The starting design is a nanobody of 126 residues, modelled against immunity protein 10 of a polymorphic toxin system from Undibacterium. Every structure and binding effect described here is computed, and none has been measured.

Target sequence: MIIQFSASEAAMDTEYETVTTGVTNGEEYLLFQRHEIHGDEDDTGVYIEYQDQCQAGENIVASVSLSRNLLTVILAAPLYQRKEISSFEICLNISDAQFTALRQGLEFTFWDRMDQLLIVE

Starting nanobody: QVQLVESGGGLVQAGDSLRLSCAASGRTSSIVTMAWFRQAPGKEREFVAAIRWFFGIPYYADSVRGRFTISKDNAKNTVNLRMNSLKSEDTAIYYCAARVKYRPVDKSDPEYYDYWGQGTQVTVSS

The two are predicted to dock like this:
Amino acid sequence: MIIQFSASEAAMDTEYETVTTGVTNGEEYLLFQRHEIHGDEDDTGVYIEYQDQCQAGENIVASVSLSRNLLTVILAAPLYQRKEISSFEICLNISDAQFTALRQGLEFTFWDRMDQLLIVE
Amino acid sequence: QVQLVESGGGLVQAGDSLRLSCAASGRTSSIVTMAWFRQAPGKEREFVAAIRWFFGIPYYADSVRGRFTISKDNAKNTVNLRMNSLKSEDTAIYYCAARVKYRPVDKSDPEYYDYWGQGTQVTVSS
Repeated sequence: MIIQFSASEAAMDTEYETVTTGVTNGEEYLLFQRHEIHGDEDDTGVYIEYQDQCQAGENIVASVSLSRNLLTVILAAPLYQRKEISSFEICLNISDAQFTALRQGLEFTFWDRMDQLLIVE
Repeated sequence: QVQLVESGGGLVQAGDSLRLSCAASGRTSSIVTMAWFRQAPGKEREFVAAIRWFFGIPYYADSVRGRFTISKDNAKNTVNLRMNSLKSEDTAIYYCAARVKYRPVDKSDPEYYDYWGQGTQVTVSS
């Protein structure tokens, strides 16, 4: 199953020793998290969450493709719940500043696995 | 440590509106989710609403969707629950709860939350 929505907001911020990067339309969201200190003992990799911490996973992302207008995420393994979801296609209706924050946050999140992150355009 | 203090409860008539507030203090920058639960006499605590702090995304139990609104005020570290069109079945002690760590558990499960307030009584007369 492919989850599709249009995002009107994107952000990157630090909360509770993690860098969080995400997109939302005010009702749905997709976010990623990475420990704020690279290579730390508590750095367990890439966390992804869709709408609920029950719909999440660590190190289950196969690839992320980011262009100015589109975020595509393909999963290599299922979320904890909603296991039928295999990918996300999210249209981006966000400002240039928000796009920059989204890109920077994804680059931070995938720092040790940049072959999983494709910046298009 | 996080401390939670509820306020705004009281006695109202069916059809009325009421606004609950929950003020958080202590290490509030670590809050991931805040929620309201309620417990009527002789019943288990039940989920009412939650708000994911990062984007402020609200979630509601089906019994309150469309009538209740959860919101946050970052400047005051406060979560509010605006309750409209109150019914007698909304009578309960309302508890504020906060989650400060991540793990893959359901936000409607009371065991998801690390800190709890003392509760505030809401009584709706017919």

Residues are numbered sequentially along each chain, without an antibody numbering scheme. The nanobody's CDR2 lays F54, F55 and I57 across the target's strands, while R52 forms a salt bridge with target E49. CDR3 reaches target Q33, Y80 and the loop from D52 to C54, and CDR1 meets target Y16. Each step edits the best design so far.

## Step 1: S30->A

Binder S30, in CDR1, rests against target Y16. Does S30->A gain or lose affinity?

Neither; predicted affinity is about the same, and the edit is not kept. Alanine still rests on Y16, so the serine hydroxyl probably adds little.

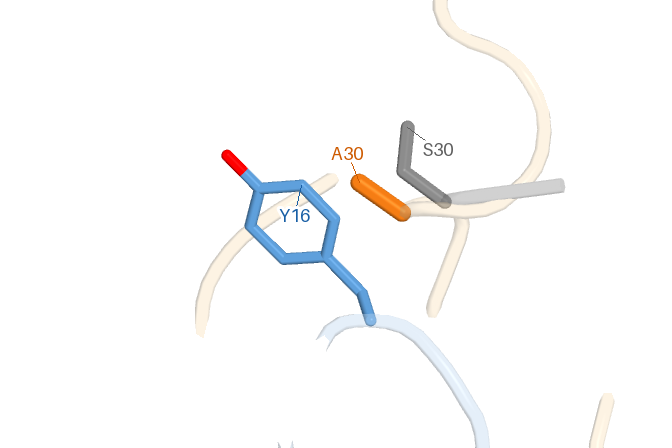
S30->A beside target Y16, with the old side chain gray, the new one orange and target residues blue. Dashes in these pictures mark polar contacts in a single prediction; some don't hold up in repeat predictions, and the text doesn't count them.

## Step 2: D106->T

Binder D106, in CDR3, touches target C54 and sits near the like charge of target D52. Does D106->T do anything to binding?

Not really; it is predicted to be about neutral and is not kept. Threonine hydrogen-bonds to D52 but leaves C54, so the gain and loss may cancel.

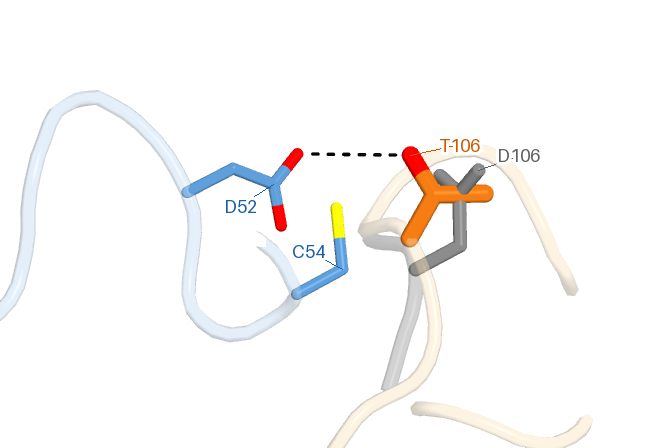
D106->T with target D52 and C54.

## Step 3: I57->E and Y59->R

In CDR2, I57 lies against target G26 and Y29, while Y59 hydrogen-bonds to target Y29 and the backbone of target Q51. Where should I57->E with Y59->R rank against the best design so far?

Far below it in predicted binding, so both edits are dropped. The variant cannot be placed reliably on the target. Charged side chains may suit this patch poorly, though either edit could be responsible.

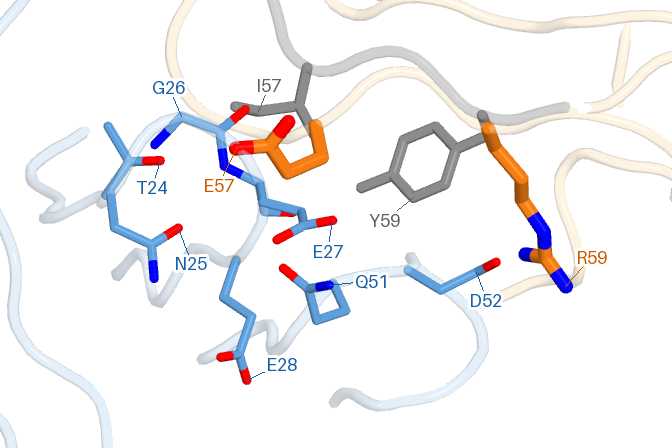
I57->E and Y59->R laid onto the earlier design's pose, near target G26, E27, Q51 and D52.

## Step 4: V100->Y and K101->N

In CDR3, V100 only grazes target Y16, and K101 has no stable contact. What does V100->Y with K101->N do to binding?

It leaves predicted binding roughly unchanged, and the starting design stays. Y100 finds no lasting partner, while the backbone of N101 hydrogen-bonds to target Q53. Neighboring contacts shift, but neither side chain appears to contribute much.

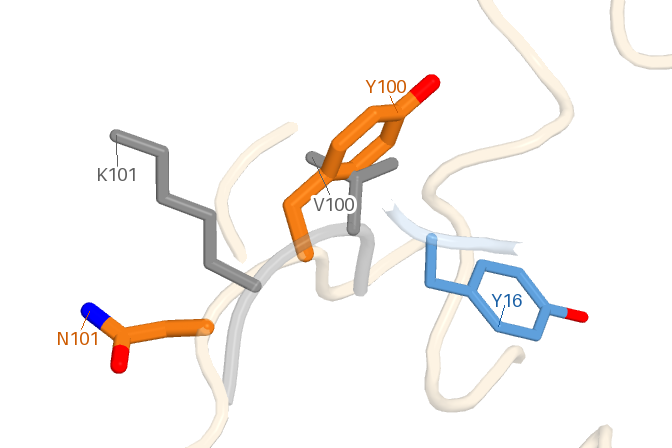
V100->Y and K101->N with target Y16.

## Step 5: F55->I and P58->L

Binder F55 spreads over target E9, G22, V23, T24 and Y29, while P58, also in CDR2, has no stable contact. Does F55->I with P58->L raise or lower affinity?

Predicted affinity falls sharply, and the pair is discarded. No dependable binding position emerges. Branched isoleucine probably cannot cover the strands as a flat ring does, although losing the proline could also reshape the loop.

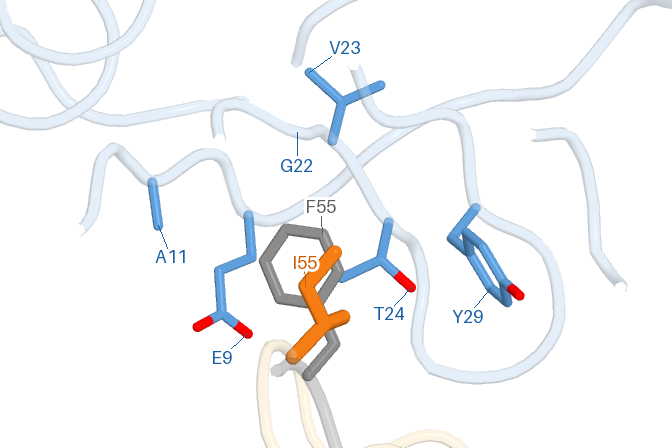
F55->I with target E9, G22, V23, T24 and Y29.

## Step 6: Y102->Q and Y112->F

In CDR3, Y102 touches and hydrogen-bonds to target Q33, and Y112 does the same with target Q53. Does Y102->Q with Y112->F affect binding at all?

Hardly; the prediction is about level, and neither edit is kept. Glutamine preserves both interactions with Q33, suggesting that a ring is unnecessary there. F112 loses Q53, but a new hydrogen bond to it from binder T33 may compensate.

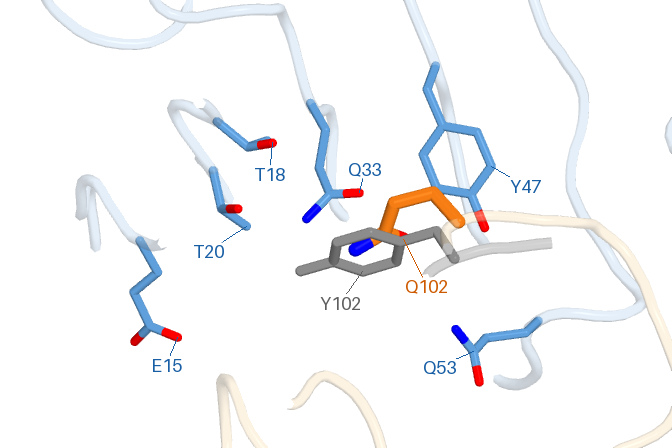
Y102->Q with target T18, Q33, Y47 and Q53.

## Step 7: F54->Y and Y102->H

Binder F54 sits on target A11 and T20, and binder Y102 engages target Q33. How should F54->Y with Y102->H be ranked?

Far below the best design so far in predicted binding, and it is set aside. Its placement on the target is uncertain. Since position 102 has accepted glutamine, suspicion falls on the added hydroxyl at 54, which may be crowded against the strands. Histidine cannot be ruled out, however.

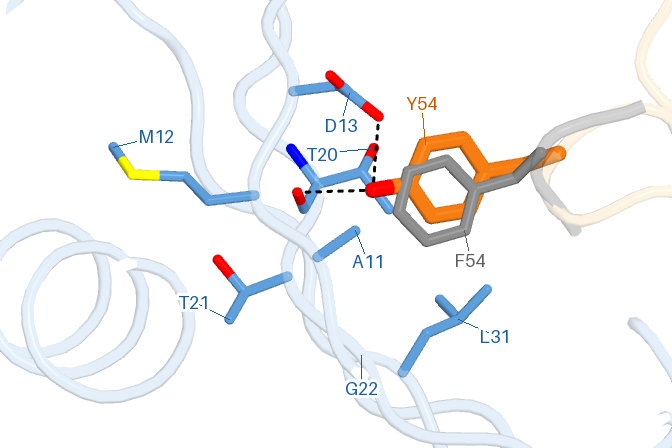
F54->Y with target A11, T20, G22 and L31.

## Step 8: K101->L and K107->F

In CDR3, K101 has no regular partner, while K107 forms a salt bridge with target D52. What happens to binding with K101->L and K107->F?

It is predicted to weaken, so the lysines stay. The model offers no trustworthy arrangement for this variant. Phenylalanine cannot pair with the charge of D52, a plausible cause, though the leucine may share the blame.

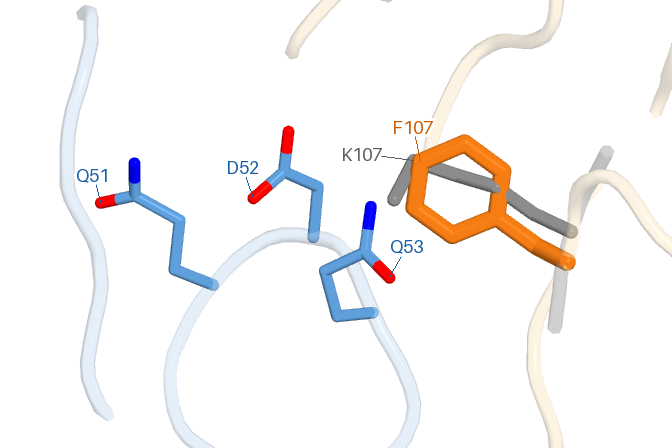
K107->F with target Q51, D52 and Q53.

## Step 9: F55->P

The ring of binder F55 covers target E9, G22 to T24, and Y29. Does F55->P gain or lose affinity?

It loses a great deal of predicted affinity and is dropped. Here a single edit is enough to leave the binding position unresolved. Proline removes the broad ring and constrains the backbone, and both effects may matter.

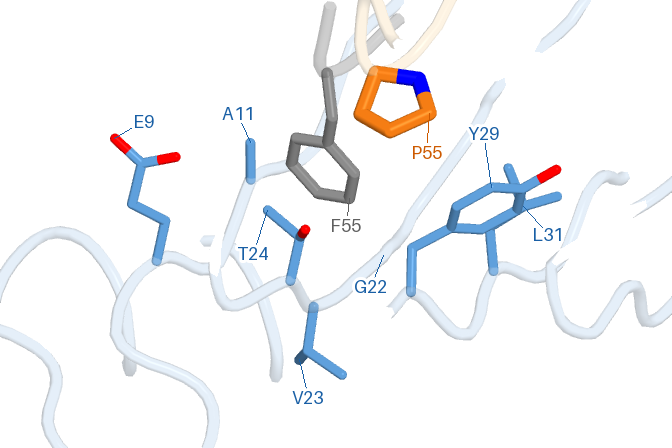
F55->P with target E9, G22, V23, T24 and Y29.

## Step 10: I57->F and K107->R

Binder I57 touches target G26 and Y29, and binder K107 pairs with target D52. Does I57->F with K107->R make any difference to binding?

Yes, it strengthens predicted binding, and this becomes the best design so far. F57 keeps the old contacts and extends to target T24 and E27, while R107 preserves the salt bridge. Binder R27 now pairs with target E17, and binder T33 and R52 hydrogen-bond to target Q53 and Q33, respectively. The ring's wider coverage may help, but the edits are not tested separately.

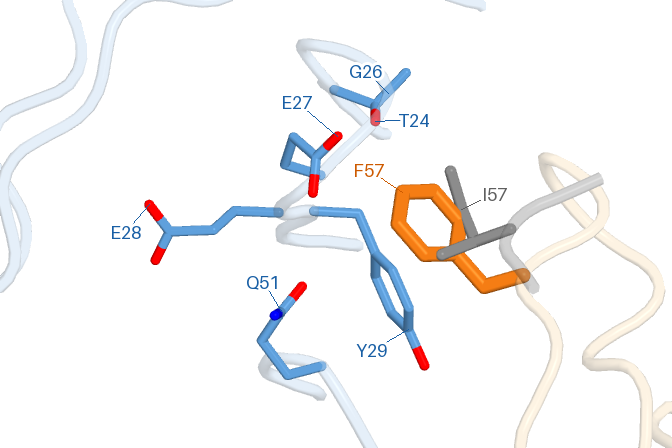
I57->F with target T24, G26, E27 and Y29.

## Step 11: Y102->T and P104->L

In CDR3, Y102 now leans on target T18, Q33 and Y47, and P104 on target A56 and Y80. Where does Y102->T with P104->L rank?

About level with the best design so far in predicted binding, so it is not adopted. T102 touches Q33 and makes backbone hydrogen bonds to target Y47 and Q53, while L104 moves to target Q53 and C54. The salt bridge from binder R27 disappears, and the rearrangement seems to give up as much as it gains.

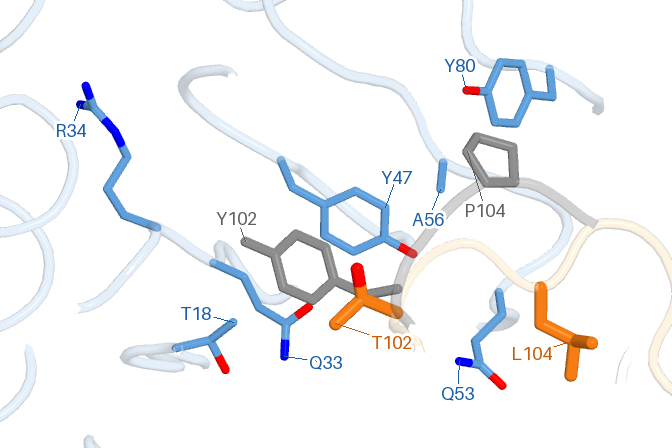
Y102->T and P104->L with target Q33, Y47, Q53, A56 and Y80.

## Step 12: R99->I and Y102->T

Binder R99, in CDR3, just brushes target Q53, while binder Y102 lies against target T18, Q33 and Y47. What does R99->I with Y102->T do to binding?

It enhances predicted binding, and both edits are carried forward. T102 hydrogen-bonds to Q33 and fits against Q33 and Y47, whereas I99 remains marginal. A small polar residue may suit this spot, but threonine brought no net gain alongside P104->L, so it cannot take sole credit.

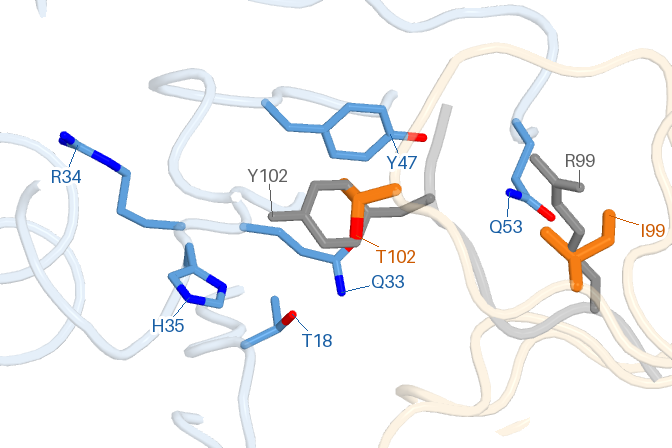
R99->I and Y102->T with target T18, Q33, Y47 and Q53.

## Step 13: F57->L and Y59->D

Binder F57 covers target G26, E27 and Y29, and binder Y59 hydrogen-bonds to target Y29 and Q51. Is affinity gained or lost with F57->L and Y59->D?

Much is lost, by prediction, and the rings stay. L57 no longer reaches E27, while D59 gives up the hydrogen bonds and brings negative charge close to target D52. Binder R52 also loses its bond to target Q33. Reduced coverage and repulsion probably both contribute.

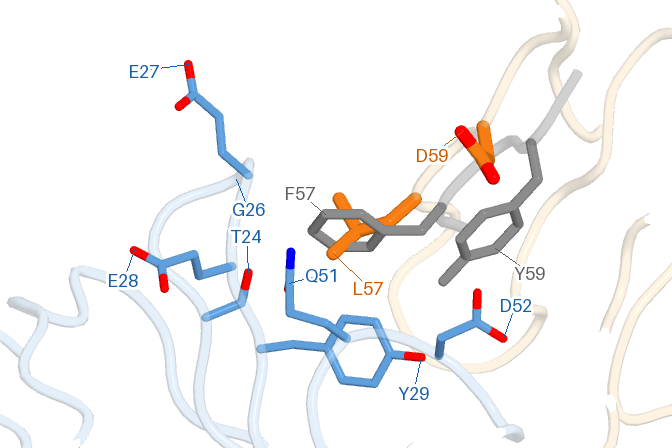
F57->L and Y59->D with target G26, E27, Y29, Q51 and D52.

## Step 14: F54->L and Y59->A

Binder F54 now contacts target A11, D13, T20, T21 and L31, while binder Y59 bonds to target Y29 and Q51. Does F54->L with Y59->A change binding?

Yes, it greatly weakens predicted binding and is discarded. The complex cannot be modelled with confidence. Leucine offers less flat surface and alanine cannot replace tyrosine's hydrogen bonds, so either loss could explain the result.

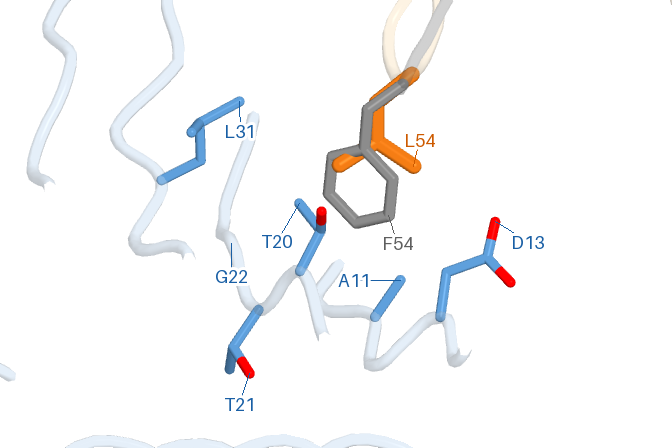
F54->L with target A11, D13, T20, T21 and L31.

## Step 15: S29->G

Binder S29, in CDR1, rests on target Y16. How should S29->G be ranked against the best design so far?

Above it in predicted binding, so glycine is carried forward. G29 only skims target E15 and Y16, and the contacts do not explain the gain. Glycine may let the loop adopt a more comfortable shape.

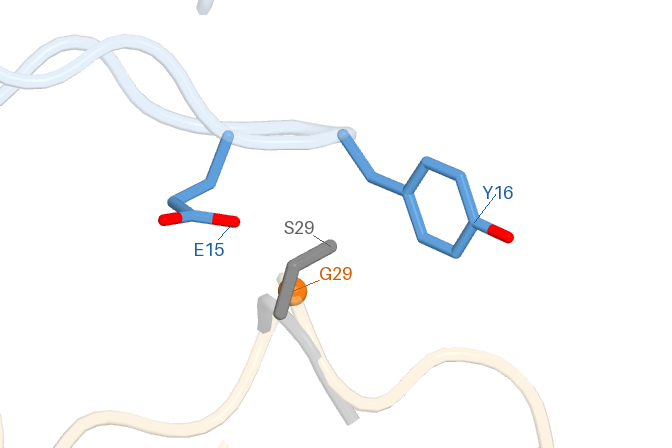
S29->G with target E15 and Y16.

## Step 16: R27->V and P104->L

Binder R27, in CDR1, forms a salt bridge with target E17, and binder P104 sits against target A56 and Y80. What does R27->V with P104->L do to binding?

It impairs predicted binding and is not kept. L104 retains the proline's partners, but V27 trades the salt bridge for contact with target Y16, and binder R52 loses its bond to target Q33. These lost polar interactions are a plausible cause.

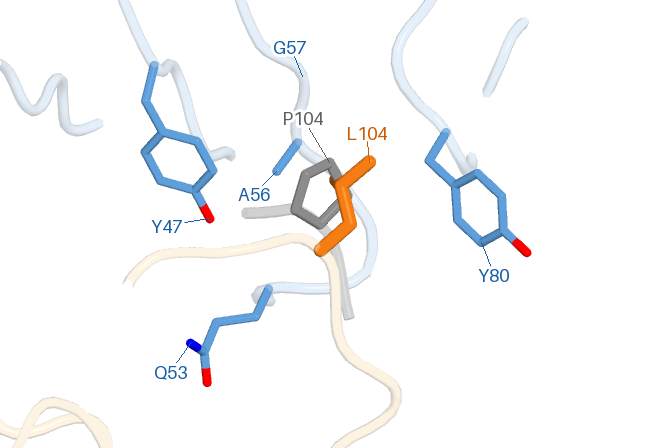
P104->L with target Y47, A56 and Y80.

## Step 17: R103->L

Binder R103, in CDR3, only lightly touches target Y47 and Q53. Does R103->L gain or lose affinity?

It loses predicted affinity, so arginine stays. The backbone of L103 hydrogen-bonds to Q53, but neighboring T102 loses its hydrogen bond to target Q33. Arginine may help position the loop, or offer a useful positive charge near this acidic target.

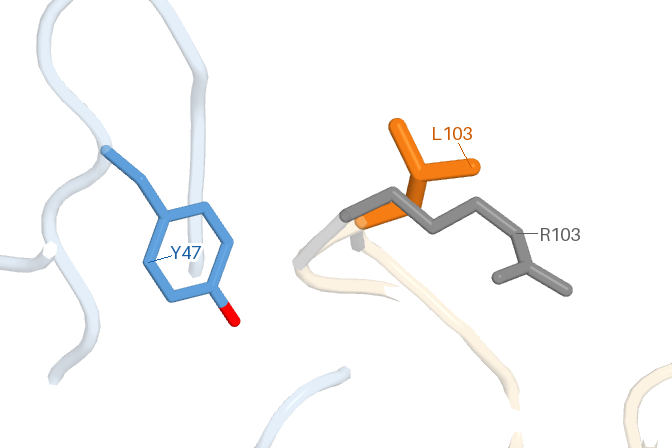
R103->L with target Y47.

## Step 18: R27->V and R103->L

Binder R27 pairs with target E17, while binder R103 grazes target Y47 and Q53. Does combining R27->V and R103->L do anything to binding?

Yes, it weakens predicted binding, and neither edit is kept. V27 leaves E17 for target Y16, L103 touches target E58, and binder T102 again loses its bond to target Q33. Because R103->L is unfavorable alone, the valine's own effect remains unclear.

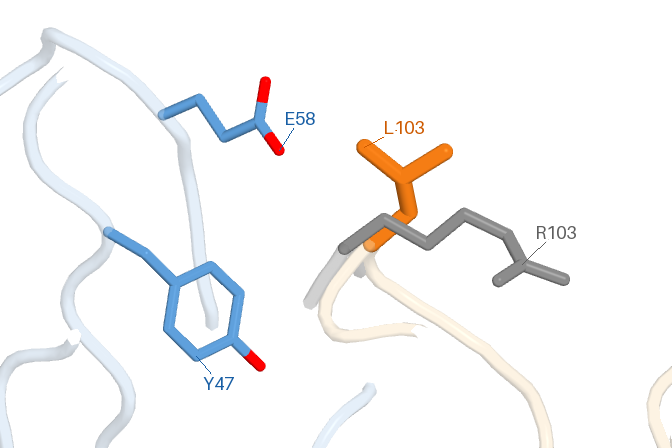
R103->L with target Y47 and E58.

## The resulting design

The best design overall comes from step 15 and carries S29->G, I57->F, R99->I, Y102->T and K107->R. It is predicted to bind far better than the starting nanobody, with moderate confidence in the modelled interface.

Final nanobody: QVQLVESGGGLVQAGDSLRLSCAASGRTGSIVTMAWFRQAPGKEREFVAAIRWFFGFPYYADSVRGRFTISKDNAKNTVNLRMNSLKSEDTAIYYCAAIVKTRPVDRSDPEYYDYWGQGTQVTVSS

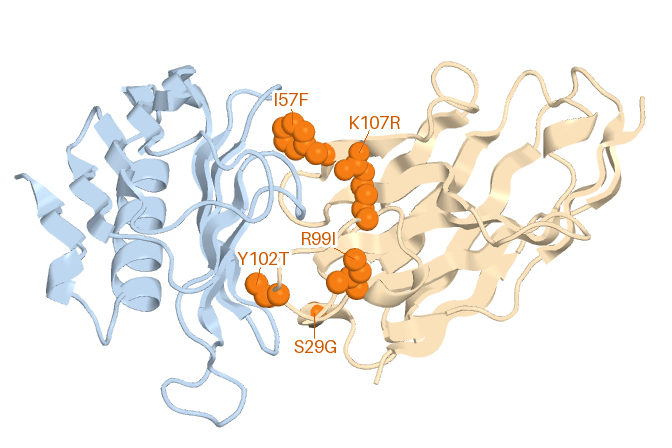
The whole final complex, with the target pale blue, the binder pale orange and side chains that differ from the start as orange spheres.

## What this target wants

The predictions favor an aromatic CDR2. Phenylalanines at binder positions 54, 55 and 57 cover the target from E9 and A11 across T20 to Y29, and binder Y59 hydrogen-bonds to target Y29 and Q51. Every variant that replaces one of these rings fares far worse, though only F55->P is tested alone.

Around this core, they favor arginines at binder positions 27, 52 and 107, facing target E17, E49 and D52. Threonine at 102 suits target Q33 and Y47, while binder P104 meets target Y80 and the backbone of binder V105 bonds to target Q53 and C54. Glycine at 29 and arginine at 103 are preferred despite their slight contact.

The predictions argue against shrinking the CDR2 rings, placing charges at 57 and 59, or exchanging the positive residues at 27, 103 and 107 for hydrophobic ones.